# Side-chain swaps in a minibinder against an MftR C-terminal domain-containing protein

The binder covered two neighbouring parts of its target, an MftR C-terminal domain-containing protein from Mycobacteriaceae. One was a helical face mixing nonpolar, polar and charged side chains, and the other an acidic loop bearing a tryptophan.

Target sequence: MDSTFRFLGADAAELLDEFLGRRHPDLRERVRRSGTVPASDAELIMVALSEELTNNLDEDWEPAGYGRTVSAVMAAFNRTRIAEWP

Starting sequence of the 73-residue binder: SLAEFEGMSKEEIIEELLRRRMRGEIPAEELKALLSSLKEEEGLSEEELESLAKEIAKEVIKEYFEEEAAANN

Modelled complex:
Amino acid sequence: MDSTFRFLGADAAELLDEFLGRRHPDLRERVRRSGTVPASDAELIMVALSEELTNNLDEDWEPAGYGRTVSAVMAAFNRTRIAEWP
Amino acid sequence: SLAEFEGMSKEEIIEELLRRRMRGEIPAEELKALLSSLKEEEGLSEEELESLAKEIAKEVIKEYFEEEAAANN
Repeated sequence: MDSTFRFLGADAAELLDEFLGRRHPDLRERVRRSGTVPASDAELIMVALSEELTNNLDEDWEPAGYGRTVSAVMAAFNRTRIAEWP
Repeated sequence: SLAEFEGMSKEEIIEELLRRRMRGEIPAEELKALLSSLKEEEGLSEEELESLAKEIAKEVIKEYFEEEAAANN
């Protein structure tokens, strides 16, 4: 896996790569080819992850099942995005 | 109660309630009760409330994670 997502740790990077393959296959290919995640693409990723988390909340508005995974990926991705990207 | 939100639109009320929930400032049962009261006061169907709350939740969730990341840097 030649993913720019290696900064997320192996598990988070694999999950984000799989998620993008389902939701944004053209974006996944663009990132794989270029090795970078421009700010506009990072925003698209955050919007898509937010939609996925919203659809995986339990009746108490808490992450449940896959939603816990999405929440962890969002936190890791966004920490790196804020710290390293404008 | 909804009285503390007097003068706010239903969108503003939902946004604030979801923010409080994400921050752990209110329990789930209070959120549900307040949303149910808002639904009745605004004359919304359950589908309309759910659609509106989900749309607002997307932005609240995104904002929450961005704020957490900034606070930890």

Binder helix 3 lay along the helical face, with I61 and F65 against target L53 and M74. At the loop, binder L18, L31 and A53 met target W61, while binder R21 and K32 formed salt bridges with target E62 and D60, respectively.

All structures and outcomes here were computed, by predicting each complex and scoring its interface, and none was measured. Each design was made from the working design, the best so far, and compared with it. Swaps always refer to the binder.

## The tryptophan loop and the helical face

Design 1 carried L18V, and predicted binding was essentially unchanged. The shorter valine in helix 1 still reached target W61, although binder I61 lost its contact with target L53. The swap was not kept.

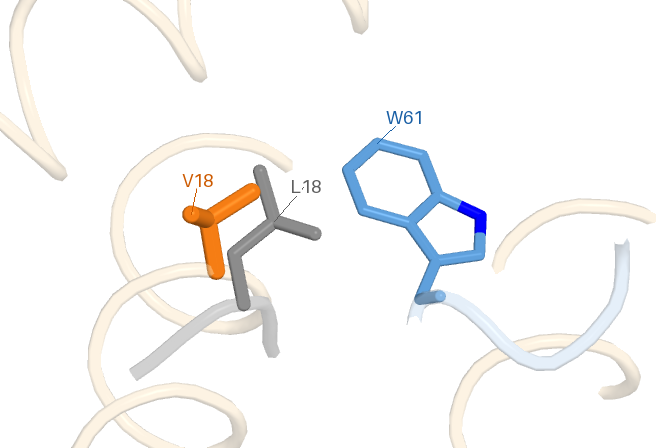
L18V beside target W61, with the old side chain in gray, the new one in orange and the target's residues in blue. Here and below, any dashes link polar atoms that lie close in one sampled model; some don't hold up in repeat predictions, and the text doesn't count them.

Design 2 combined A28P, K32H and A69L and was inferior by the score. Binder A28 and K32 in helix 2 had met target D60, and binder A69 had rested against target N78, R79 and I82. The variant could not be placed reliably, so a lost salt bridge and crowding by leucine were only possible causes.

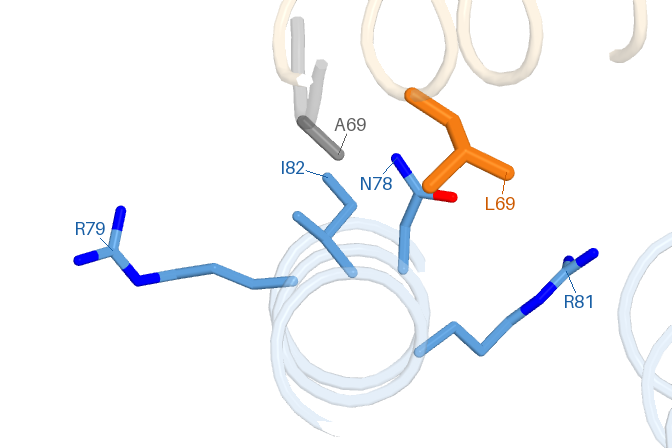
A69L with target N78, R79, R81 and I82.

With L31F, K54R and K62S in design 3, predicted binding was reduced. The original residues had touched target W61, T54 and the M46–V47 pair, respectively, and binder K62 had also paired with target E43. Serine could not supply that charge, but the modelled complex was too uncertain to show what had changed.

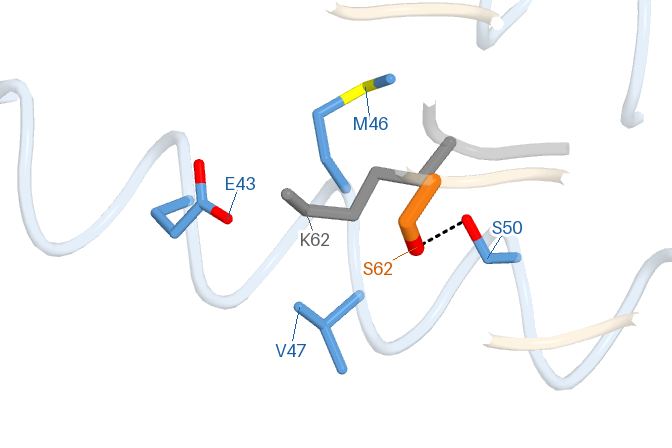
K62S with target E43, M46, V47 and S50.

The swaps of design 4, R21K, K54S and F65E, were together predicted to be harmful. Binder R21 had held the target's D60 backbone and E62 side chain, binder K54 had touched target T54, and the phenylalanine had covered target L53, S71, M74 and A75. No dependable arrangement emerged. A carboxylate on that largely nonpolar patch was one plausible cause.

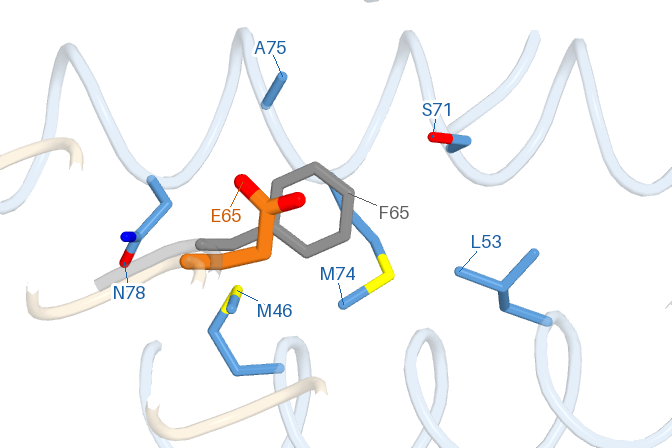
F65E with target L53, S71, M74, A75 and N78.

Design 5 changed only L31Y and was far inferior by the score. The helix 2 leucine had lain against target W61, whereas the tyrosine variant had no well-defined position on the target. The site may have lacked room for a ring or a partner for its hydroxyl.

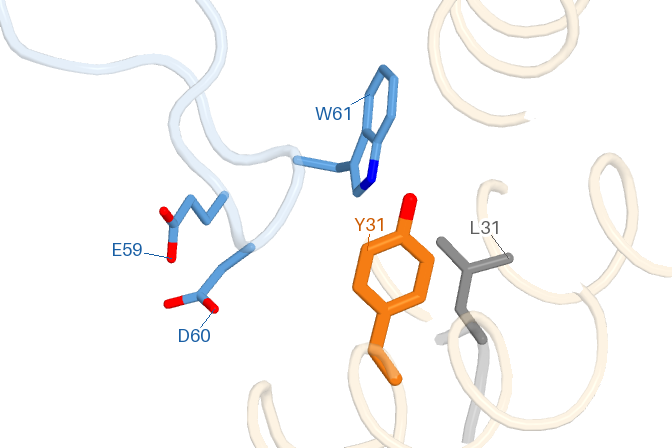
L31Y beside target E59, D60 and W61.

In design 6, R21M, K62W and E66N greatly reduced predicted binding. They removed the charges that had paired with target E62 and E43, along with an acid lying close to target E43. The losses may have outweighed any relief of repulsion, although the new contacts could not be established.

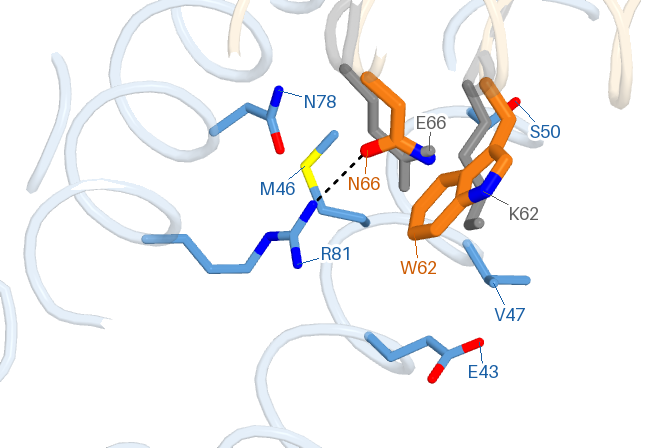
K62W and E66N with target E43, M46, V47 and R81.

Design 7, with K58E and F65S, was inferior by the score, leaving the starting sequence as the working design. An acid replaced the lysine paired with target E51, and a small polar residue replaced the ring on target L53 and M74. Either could have contributed, and the binder's placement was uncertain.

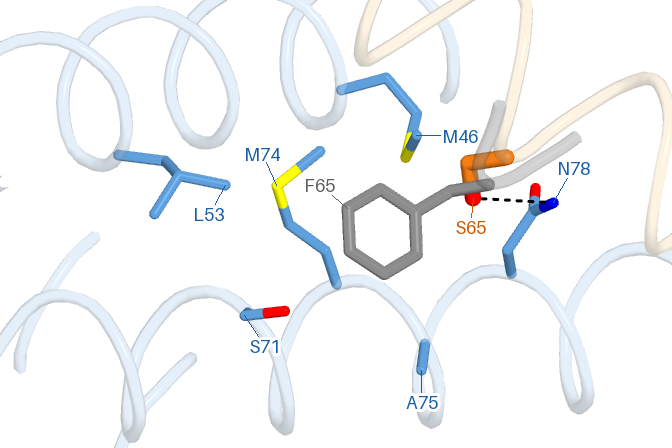
F65S with target L53, S71, M74 and A75.

## Along binder helix 3

Design 8 introduced K58I, I61L and E66R, and predicted binding was improved. Binder I58 gave up the salt bridge with target E51 but still touched that residue and kept a backbone hydrogen bond to target S50. Binder L61 met only target L53, where isoleucine had also reached target S50, T54 and M74. Binder R66 turned a like-charge approach to target E43 into a salt bridge, and binder K62 shifted its packing from target V47 to E43. No swap could be credited alone, and all three entered the working design.

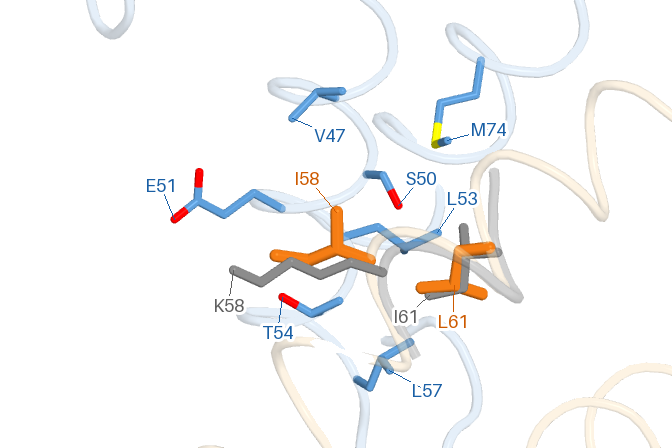
I61L and K58I with target S50, E51, L53, T54 and M74.

L61E and A69L, in design 9, were predicted to be very harmful. The first put a charge where leucine had touched target L53, and the second added bulk where alanine had met target N78, R79 and I82. Both were plausible mismatches, but no trustworthy complex was obtained.

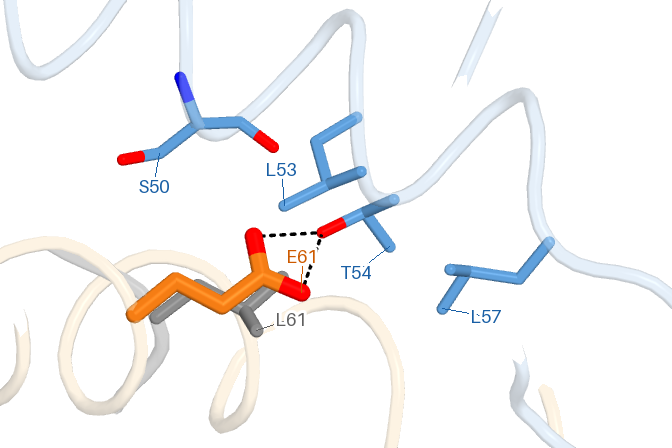
L61E with target S50, L53, T54 and L57.

Design 10 paired A53E with F65L and was far inferior by the score. Binder A53 had touched target W61, and binder F65 had spanned the patch around target M74. The new geometry was unresolved; charge beside the tryptophan or loss of the broad ring could have been responsible.

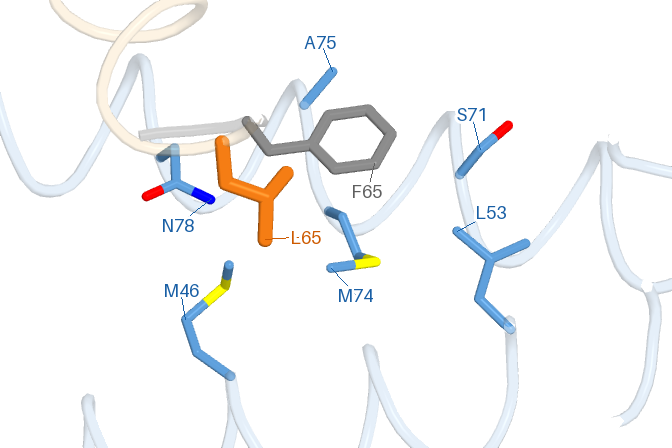
F65L, laid onto the earlier design's pose, with target L53, S71, M74 and A75.

R66Q alone, design 11, was predicted to be harmless. Glutamine lost the salt bridge with target E43 and only grazed target E43, N78 and R81, suggesting that this bridge contributed little. The working design retained arginine.

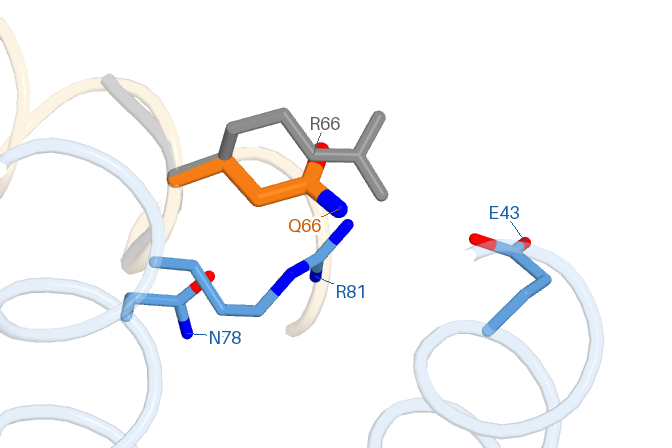
R66Q with target E43, N78 and R81.

Design 12 carried L18Q, F65M and N73T, and predicted binding was sharply reduced. The replaced residues had contacted target W61, the patch around target M74, and target I82, respectively. Flexible methionine may have been a poor substitute for a flat ring, but the swaps were not separated and the model gave no reliable contacts.

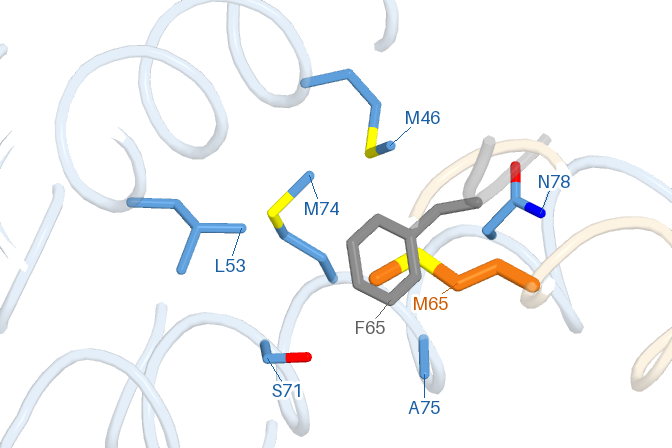
F65M with target M46, L53, M74 and A75.

Design 13 restored the starting residue through R66E, leaving predicted binding about the same. The salt bridge with target E43 again became a like-charge approach, while binder K62 regained target V47. Since positive, neutral and negative residues fared alike here, the gain in design 8 probably came from its other swaps. Arginine stayed in place.

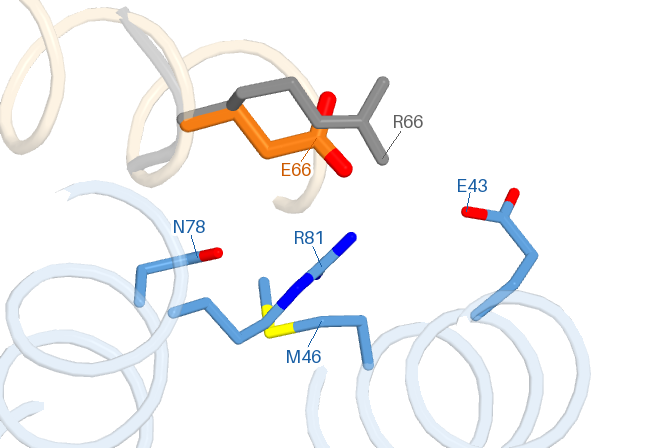
R66E with target E43, M46, N78 and R81.

With I58Y and A69L, design 14 was far inferior by the score. Both swaps enlarged side chains that had sat directly against the target, one at target S50 and E51 and the other at target N78, R79 and I82. Crowding was a reasonable inference, though the binding arrangement remained undetermined.

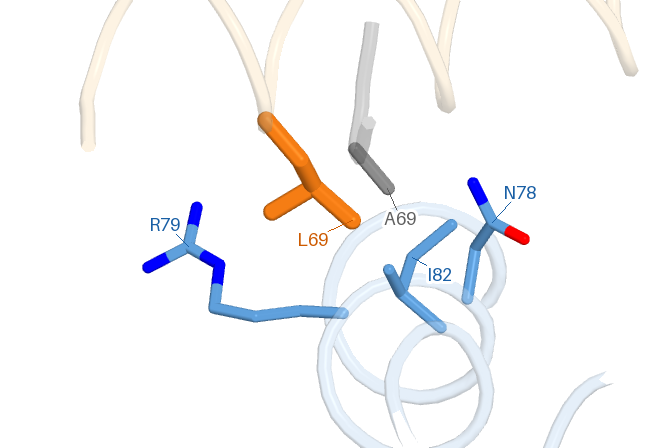
A69L with target N78, R79 and I82.

Design 15 combined E50L and A70R and was superior by the score. Binder position 50 made no consistent target contact before or after. Arginine at position 70 lay against target I82, which alanine had only brushed, and binder K62 moved its packing from target E43 to V47. Arginine's long aliphatic stem may have suited the isoleucine, but an indirect effect of E50L could not be excluded. Both swaps were carried forward.

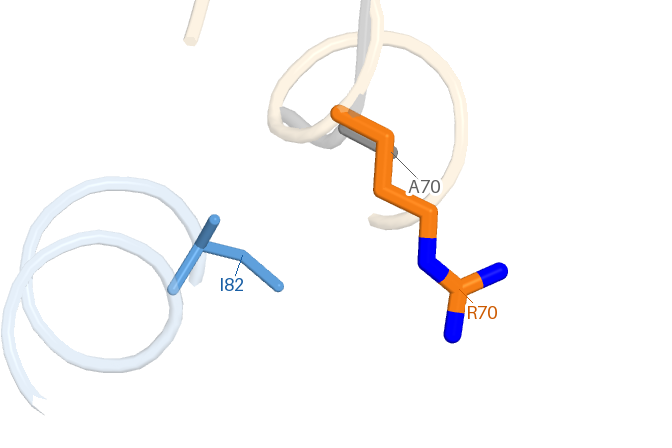
A70R beside target I82.

The reversion L61I in design 16 reduced predicted binding. Isoleucine touched target S50, L53, T54 and M74, whereas leucine had touched only target L53, so the contacts did not explain the result. Leucine was retained, and this isolated comparison suggested that I61L had contributed to design 8.

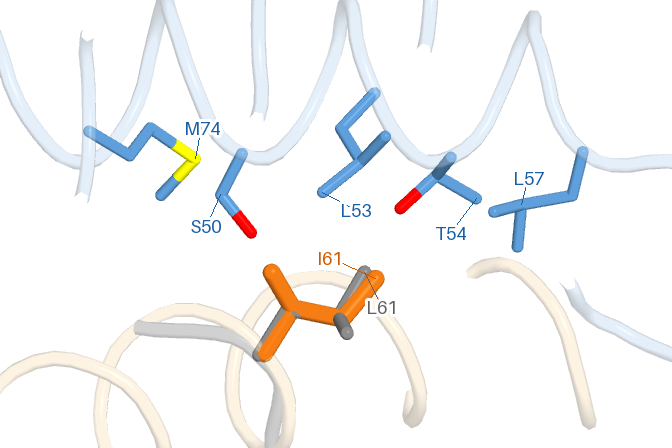
L61I with target S50, L53, T54 and M74.

## The two ends of the interface

Design 17 joined K32Y to A69L, a pair predicted to be very harmful. Binder K32 had formed a salt bridge with target D60, and binder A69 had adjoined target N78 and R79. As in every design containing A69L, the binder had no credible placement. This pointed to limited room at position 69, although that swap was never made alone.

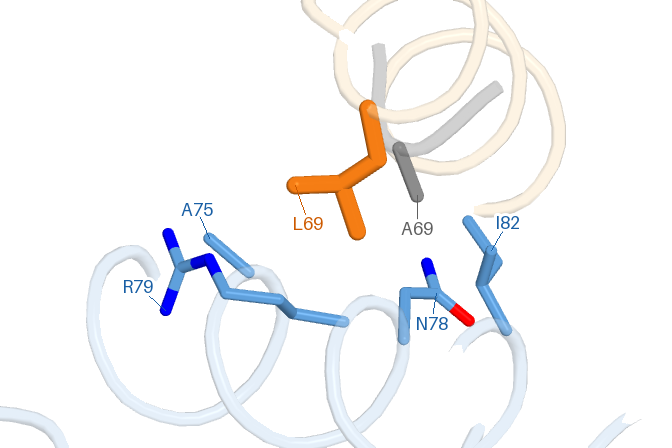
A69L with target A75, N78, R79 and I82.

M22F, the single swap in design 18, was predicted to be helpful. Methionine in helix 1 had made no lasting target contact, whereas phenylalanine settled against target L57 and W61. The ring probably covered nonpolar surface on the loop, outweighing a hydrogen bond lost between binder K54 and target N55. This became the working design.

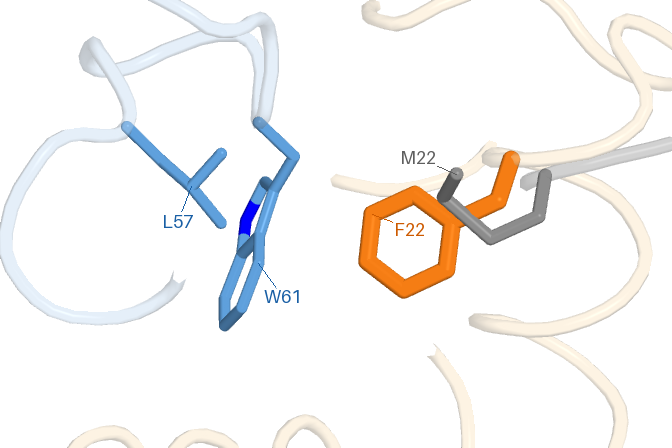
M22F with target L57 and W61.

Design 19 introduced K32R and S37A, and predicted binding was effectively unchanged. Arginine preserved the salt bridge with target D60 without lysine's close packing, consistent with charge being the useful feature there. Binder position 37 had no regular target contact in either form, and binder K54 lost its contact with target T54. Neither swap was adopted.

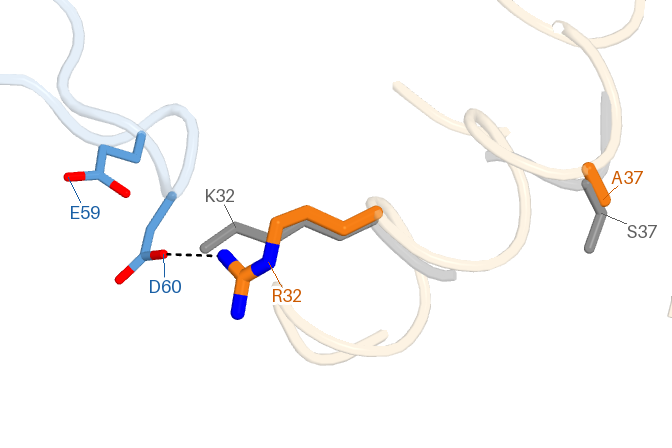
K32R and S37A with target E59 and D60.

## The whole interface

Design 18 was the best overall, carrying M22F, E50L, K58I, I61L, E66R and A70R. It was far superior to the starting design by the score, and its interface was predicted with confidence.

Final sequence: SLAEFEGMSKEEIIEELLRRRFRGEIPAEELKALLSSLKEEEGLSEEELLSLAKEIAIEVLKEYFREEARANN

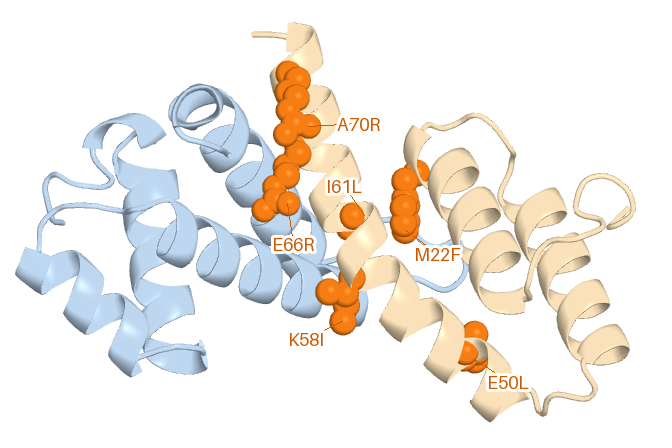
The final complex, with the target in pale blue, the binder in pale orange and the side chains that differ from the start as orange spheres.

At the loop, the predictions favored nonpolar side chains around target W61: phenylalanine at binder position 22, leucine rather than tyrosine at 31, and leucine or valine at 18. Binder A53 completed this group, and binder R21 and K32 complemented target E62 and D60, with arginine also tolerated at 32.

On the helical face, they favored leucine over isoleucine at binder position 61, against target L53. The best design also placed binder F65 on the patch around target M74, binder I58 by target E51 and T54, binder K62 opposite target E43, and the binder's small A69 and long R70 near target I82. Support for these choices, as for binder positions 21, 32 and 53, came only from combined swaps. Charge at binder position 66 mattered little despite its salt bridge.

The predictions disfavored combinations that put acids on nonpolar contacts, replaced binder F65, enlarged binder A69, or removed the positive charges at binder positions 21, 32 and 62. Overall, they favored closely fitted nonpolar side chains on both parts of the site, bordered by basic residues facing the target's acids.